# Minibinder mutations against a Bacteroidota protein-tyrosine-phosphatase

Target, protein-tyrosine-phosphatase from Bacteroidota (possibly one domain of it): MIKVLFVCSKNKWRSRTAETIFKNTAGLHVRSAGTERSAQIRLTQKLIEWAEVIFVMENKHKTRIQKTFRAALENQELVVLDIPDLYPYMDEALIKLLEDSVAYYFEEE

Starting minibinder: NELEKNAGLSAEERREFQHDVYRAYYRFRVKGYGKSEALEKAVEYFRKTATEKQYKYLLNNYEDYKKKFQ

The two are predicted to dock like this:
Amino acid sequence: MIKVLFVCSKNKWRSRTAETIFKNTAGLHVRSAGTERSAQIRLTQKLIEWAEVIFVMENKHKTRIQKTFRAALENQELVVLDIPDLYPYMDEALIKLLEDSVAYYFEEE
Amino acid sequence: NELEKNAGLSAEERREFQHDVYRAYYRFRVKGYGKSEALEKAVEYFRKTATEKQYKYLLNNYEDYKKKFQ
Repeated sequence: MIKVLFVCSKNKWRSRTAETIFKNTAGLHVRSAGTERSAQIRLTQKLIEWAEVIFVMENKHKTRIQKTFRAALENQELVVLDIPDLYPYMDEALIKLLEDSVAYYFEEE
Repeated sequence: NELEKNAGLSAEERREFQHDVYRAYYRFRVKGYGKSEALEKAVEYFRKTATEKQYKYLLNNYEDYKKKFQ
């Protein structure tokens, strides 16, 4: 199974939605976290080291991870989805954006 | 030797192509290939689709990719 980590700021809506919709996807082991101290599950070095592919919602999350966890990123794939903080948990538009972005990453062109 | 490994790609071109290599590798992993087989499949994919410089870079750094994915 591929170890996939979804990251946003608070781990309340975007990354939590991603975890929910992909948790039963064959071939993937999915977790989520947030970069802020107030996050429901706070991003840690252990979570970064566990992950093989890290999907972050915005470029600022990539920058934060690279600054804070540089040593843990030697072998990890870090992908920016460009999904803005405009959606509540399980919003239909958010689900479609996540599905399209993740399918694009794993499927042939 | 370091310059030879770069195969004439700039630092930016190497970073962009490394993303392409990782994505191809994980596309084969999600299809059910193991780590060694997925890397071999990615190399075969790039033999047909990469530029000459990109493919040479991949081959020159094959053992590094093998270690990264272990």

Every structure and outcome below is a computed prediction, and no binding was measured.

## Trial 1: Q18K

Q18K leaves predicted affinity about the same. Position 18 lies in the binder's helix 2, and neither glutamine nor lysine holds a contact with the target, so the added charge seems to have no partner. The starting sequence remains the working design.

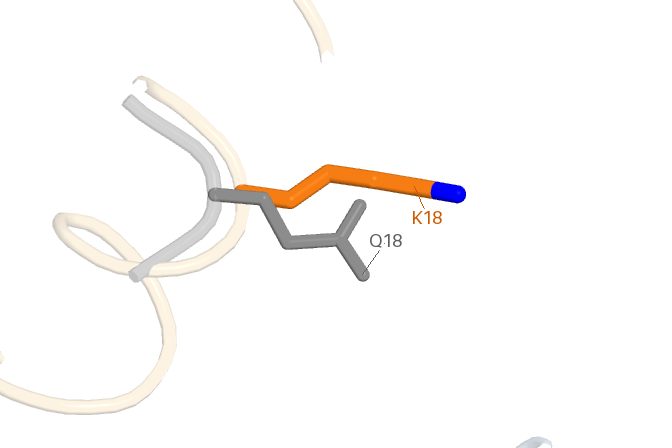
Q18K, with no target residue near enough to draw; close-ups show the old side chain in gray, the new one in orange and target residues in blue. Throughout, dashed lines are the polar contacts of just the one model drawn; a bond that most other predictions lack is treated as absent in the text.

## Trial 2: R27H + K68I

With R27H + K68I, predicted affinity decreases. In the working design, R27 of helix 2 lies against target F106, E107 and E108 and hydrogen-bonds to the E107 backbone, while K68 of helix 4 rests on target N75. The variant cannot be placed reliably, so its contacts are unknown. Both mutations shorten a positive side chain facing an acidic region, but their effects cannot be separated here. Neither is kept.

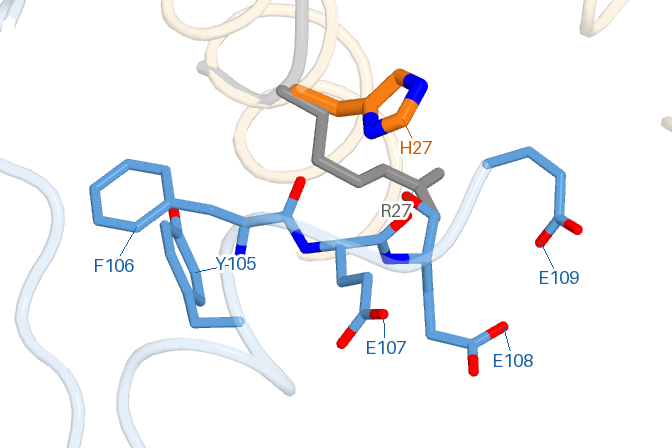
R27H beside target residues Y105 through E109.

## Trial 3: K31R

K31R makes little difference to predicted affinity. K31, in helix 2, forms a salt bridge with target E108, whereas arginine keeps the charge but finds no stable contact. That particular bridge therefore looks dispensable. The working design retains lysine.

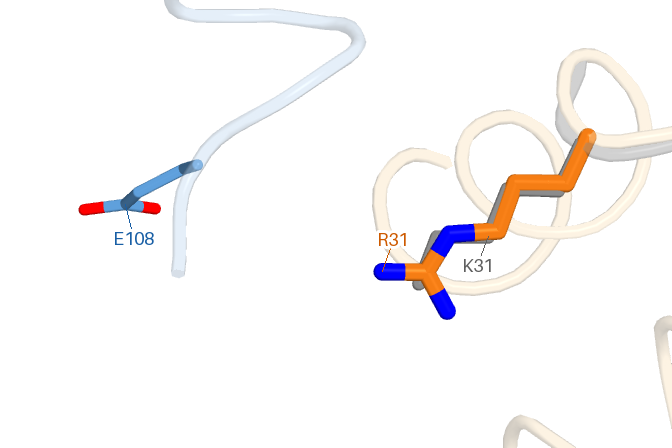
K31R with target E108.

## Trial 4: Y22F

Y22F is predicted to strengthen binding. The tyrosine in helix 2 sits against target N75 and E77; the phenylalanine sits against Q76 and E77. Elsewhere, binder K68 gains a hydrogen bond to the backbone of target E74. The tyrosine hydroxyl has no hydrogen bond to the target to lose, and removing it may let the ring and nearby helix 4 settle more closely. Y22F enters the working design.

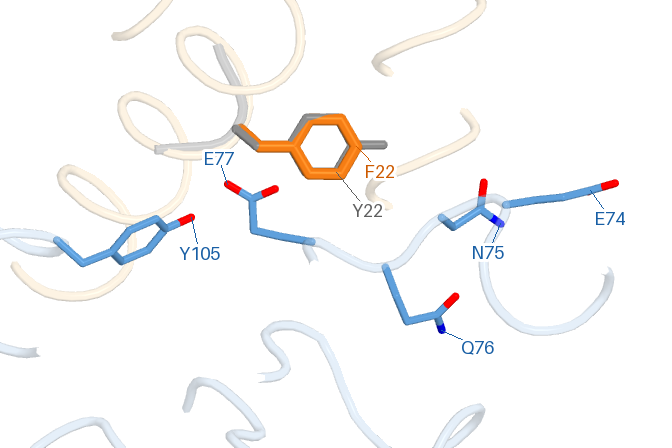
Y22F among target E74, N75, Q76, E77 and Y105.

## Trial 5: F22Y + R27H

F22Y + R27H gives a far poorer predicted binder. In the working design, F22 contacts target Q76 and E77, and R27 contacts target E107. The variant has no dependable binding position. Because F22Y undoes the previous gain, this sequence is simply the starting design with R27H. Histidine at 27 is thus enough to unsettle that complex, perhaps because it lacks arginine's reach and steady charge. Both mutations are dropped.

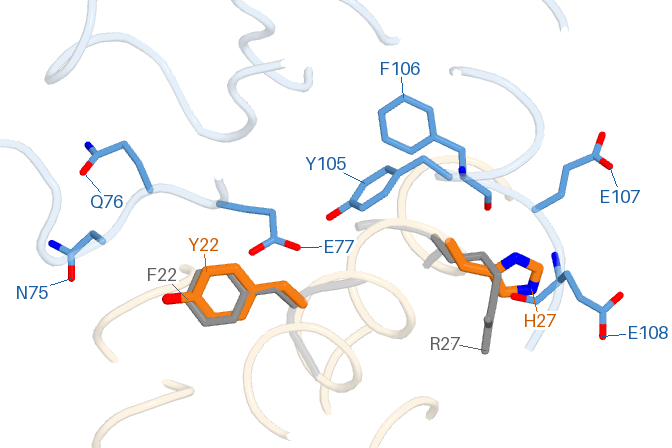
F22Y + R27H with target N75 through E77 and Y105 through E108.

## Trial 6: V30F + E40K

Predicted affinity is much higher with V30F + E40K. V30, in helix 2, touches target I2 and F106. Phenylalanine keeps these and extends to T25, L28 and E107, apparently filling a largely hydrophobic patch that valine only partly covers. Binder R23 also gains a hydrogen bond to the backbone of target E108.

Position 40, in helix 3, has no lasting target contact as either glutamate or lysine. The contacts point to F30, but the pair cannot apportion the gain, and E40K could help by making the binder more positive. Both are carried forward.

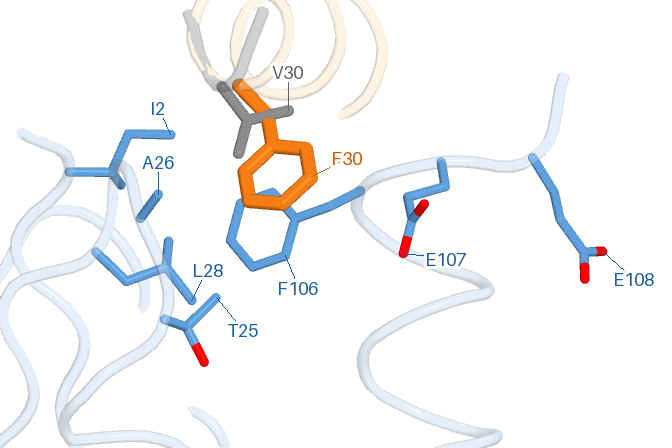
V30F with target I2, T25, A26, L28, F106, E107 and E108.

## Trial 7: K31A

The K31A variant is predicted to bind worse. K31 now only grazes target E109, and alanine makes no steady contact. Binder R23 also loses its hydrogen bond to the E108 backbone, and binder R27 loses contact with E109. Since arginine was tolerated at 31 in trial 3, a long, positive side chain may help hold the target's acidic tail nearby even without a fixed salt bridge. K31 stays.

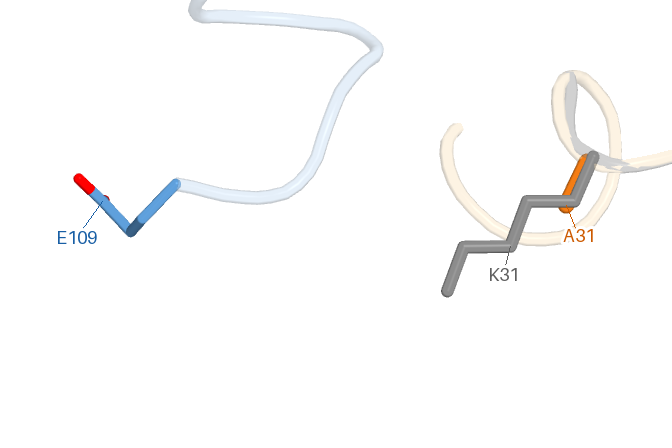
K31A with target E109.

## Trial 8: F30A

F30A sharply decreases predicted affinity. Alanine retains only target F106, giving up I2, T25, L28 and E107. Neighboring binder residues suffer too: R23 loses its bond to the E108 backbone, Y26 loses F106 and R27 loses E109. A restored salt bridge from binder K31 to target E108 does not compensate. This single mutation shows that F30 matters, probably both by covering the patch and by positioning helix 2. The working design is unchanged.

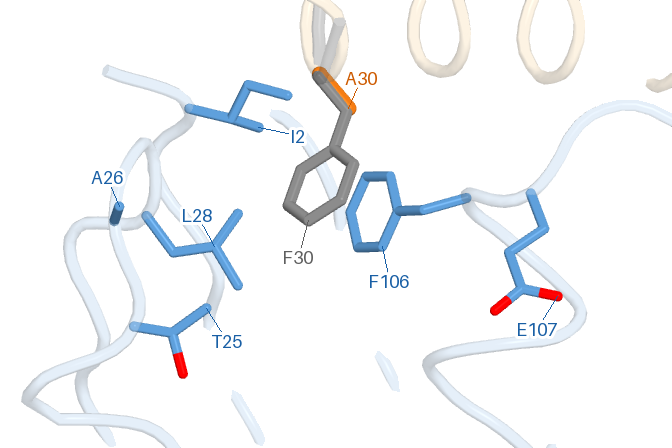
F30A with target I2, T25, A26, L28, F106 and E107.

## Trial 9: K68P

K68P is predicted to weaken binding greatly. K68 hydrogen-bonds to the backbone of target E74 and lies against N75. Proline still touches N75, but the hydrogen bond goes, as does the contact between binder F22 and target Q76. Proline has no hydrogen-bond donor and may also distort the end of helix 4; either could explain the loss. Lysine is retained.

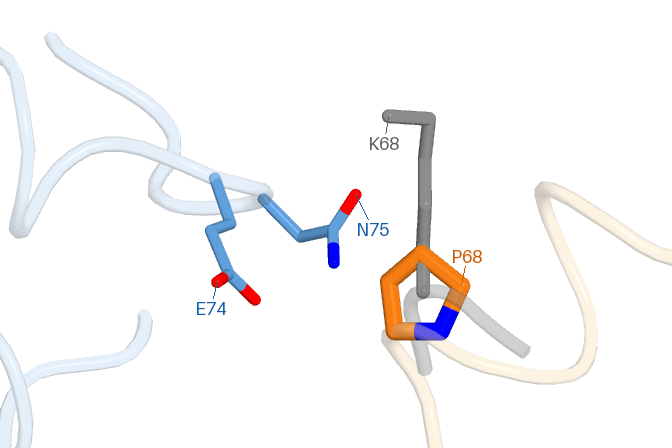
K68P with target E74 and N75.

## Trial 10: R29M + F30L

R29M + F30L makes predicted affinity much lower. In the working design, R29 of helix 2 hydrogen-bonds to the backbone of target M1, rests on I2 and forms a salt bridge with E52, while F30 covers the adjoining patch. The variant yields no trustworthy arrangement on the target. Methionine cannot reproduce arginine's polar interactions, and leucine is smaller than phenylalanine, so both may contribute. Neither is adopted.

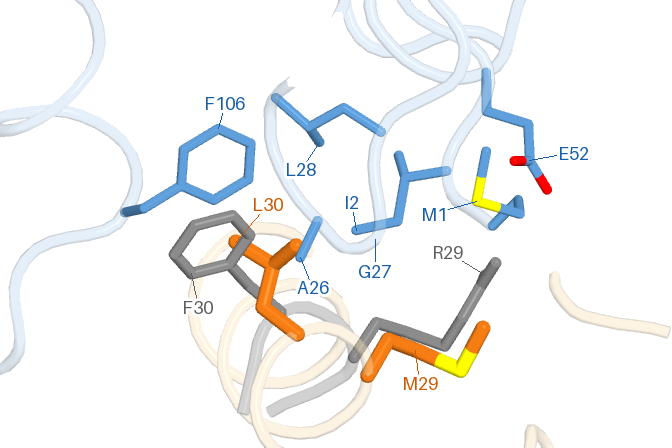
R29M + F30L with target M1, I2, A26, G27, L28, E52 and F106.

## Trial 11: R29H

R29H is a much poorer predicted binder. Changing this arginine alone leaves the binder's placement uncertain. Histidine can form hydrogen bonds, but it is shorter and mostly uncharged, so it probably cannot engage target E52 and the M1 backbone together as arginine does. R29 remains.

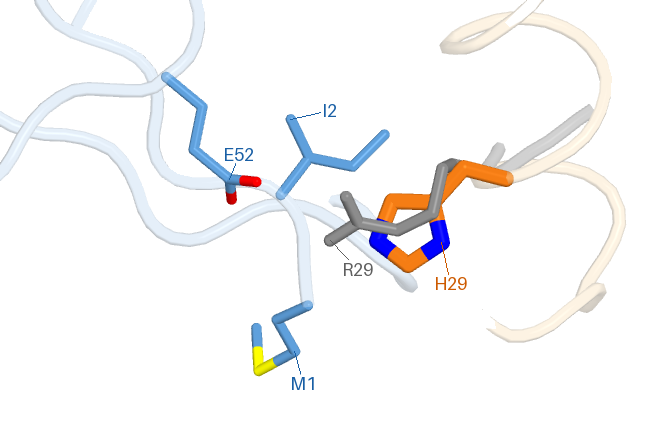
R29H laid onto the working design's pose, with target M1, I2 and E52.

## Trial 12: Y26H

Predicted affinity is essentially unchanged by Y26H. Y26, in helix 2, lies against target I2, E52, V53, Y105 and F106. Histidine gives up I2 and E52, keeps the others and adds a hydrogen bond to Y105, which may offset its smaller surface. Binder F22 also loses target Q76, suggesting that this contact is not essential. With no clear gain, the working design keeps tyrosine.

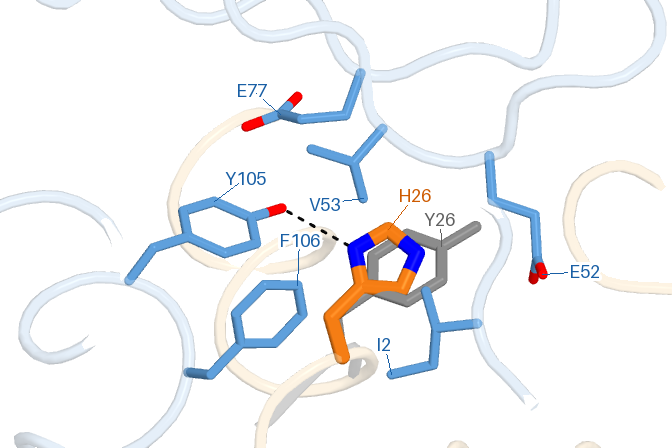
Y26H with target I2, E52, V53, E77, Y105 and F106.

## Trial 13: F30L

F30L lowers predicted affinity. Leucine keeps target I2, L28 and F106 and picks up G27, but loses T25 and E107. The wider interface shifts: binder H19 meets target Y105, binder Y45 meets target E108, and binder F22 leaves Q76. Binder R23 no longer leans on Y104 and trades its backbone hydrogen bond at E108 for one at E107.

Leucine costs less than alanine, consistent with a site that rewards hydrophobic bulk. This variant also still docks, which implicates R29M in the uncertain placement of trial 10. F30 is kept.

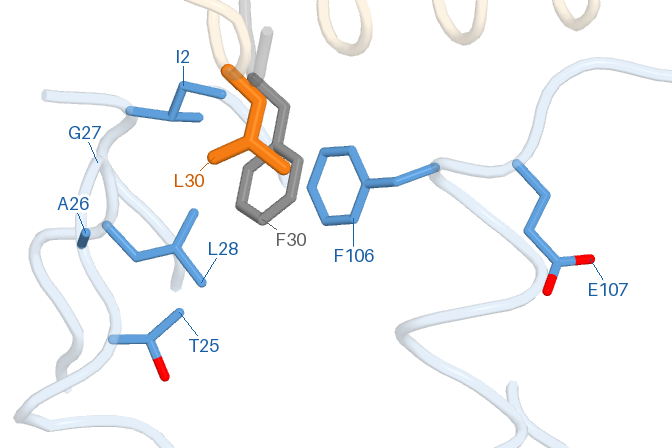
F30L with target I2, T25 through L28, F106 and E107.

## Trial 14: S36D

Predicted affinity increases with S36D. Neither serine nor aspartate at this helix 3 position holds a target contact, so the contacts do not explain the gain. Aspartate is often favorable near the start of a helix and might steady the binder's fold, though that is conjecture. S36D joins the working design.

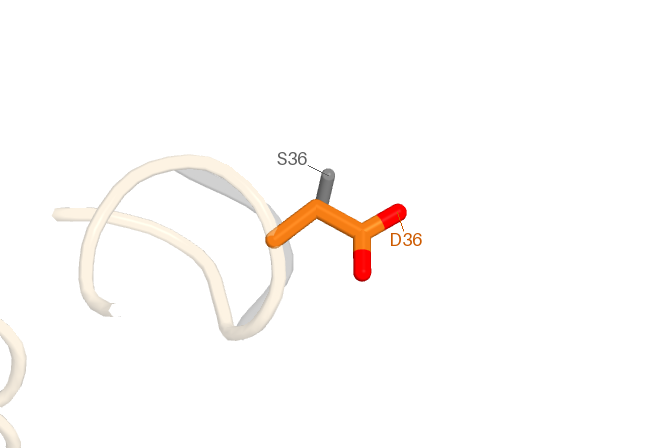
S36D, with no target residue close enough to draw.

## Trial 15: R29F

The R29F variant is predicted to bind far worse, and its position on the target is unresolved. Phenylalanine could in principle lie against target I2, but it offers neither the salt bridge to E52 nor the hydrogen bond to the M1 backbone. Together with the histidine and methionine variants, this suggests that position 29 needs arginine's charged tip as well as its length. The mutation is discarded.

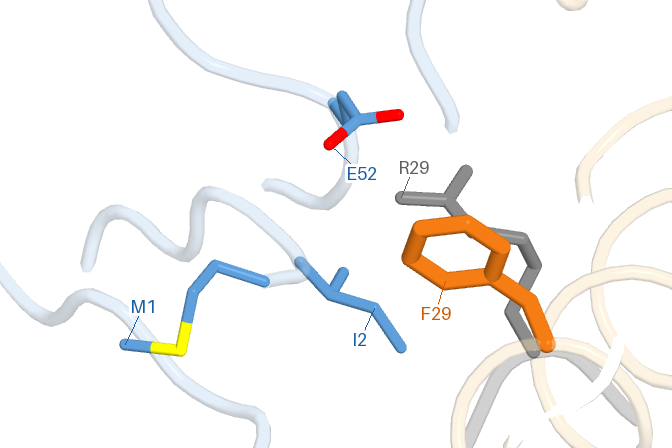
R29F laid onto the working design's pose, with target M1, I2 and E52.

## Trial 16: R27H + K68Y

R27H + K68Y brings a large decrease in predicted affinity. R27 contacts target F106 and E109; histidine hydrogen-bonds to the F106 backbone and touches E107 and E109. Tyrosine at 68 loses lysine's hydrogen bond to the backbone of target E74 and only brushes E74 and N75. Binder Y26 gains target Y105, but F22 loses Q76 and F30 loses I2.

Removing positive charge at both sites may loosen the fit, though neither mutation can take the blame alone. Both are dropped.

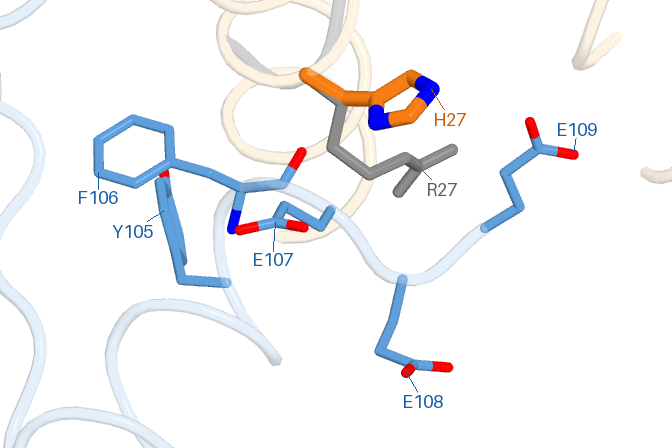
R27H with target residues Y105 through E109.

## The final design

The best design comes from trial 14 and carries Y22F + V30F + S36D + E40K. Its interface is modelled with confidence, and its predicted affinity is much higher than that of the starting design.

Final sequence: NELEKNAGLSAEERREFQHDVFRAYYRFRFKGYGKDEALKKAVEYFRKTATEKQYKYLLNNYEDYKKKFQ

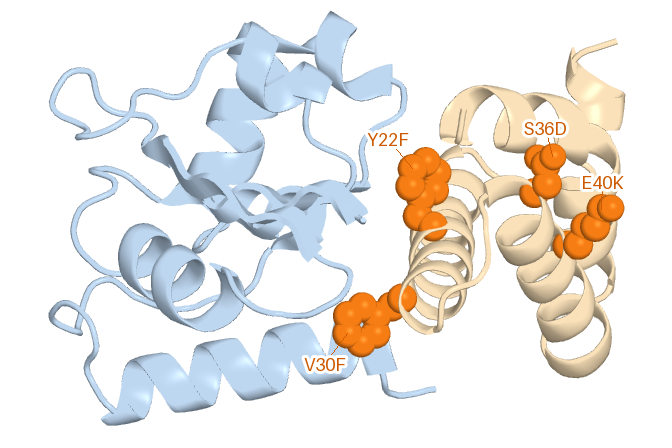
The final complex, with the target in pale blue, the binder in pale orange and the side chains that differ from the start as orange spheres.

## What this target wants from a binder

The predictions favor an interface carried by helix 2, with a large aromatic side chain at position 30 covering target I2, T25, L28, F106 and E107. Next to it they favor arginine at 29, linking target E52 and the M1 backbone. Phenylalanine is preferred to tyrosine at 22, against target N75 through E77. Position 26, over target V53 and F106, accepts either tyrosine or histidine.

Long, positive side chains appear to suit the acidic edges: R27 and K31 near the target's tail, and K68 of helix 4 at the E74 backbone. Binder H19 hydrogen-bonds to target E77, and R23 to the backbone of Y104, Y105 and E108, but neither was mutated. Away from the interface, D36 is favored for unclear reasons, and K40 was never tested on its own.

The predictions argue against shrinking F30, replacing R29, or placing histidine at 27, alanine at 31 or proline at 68.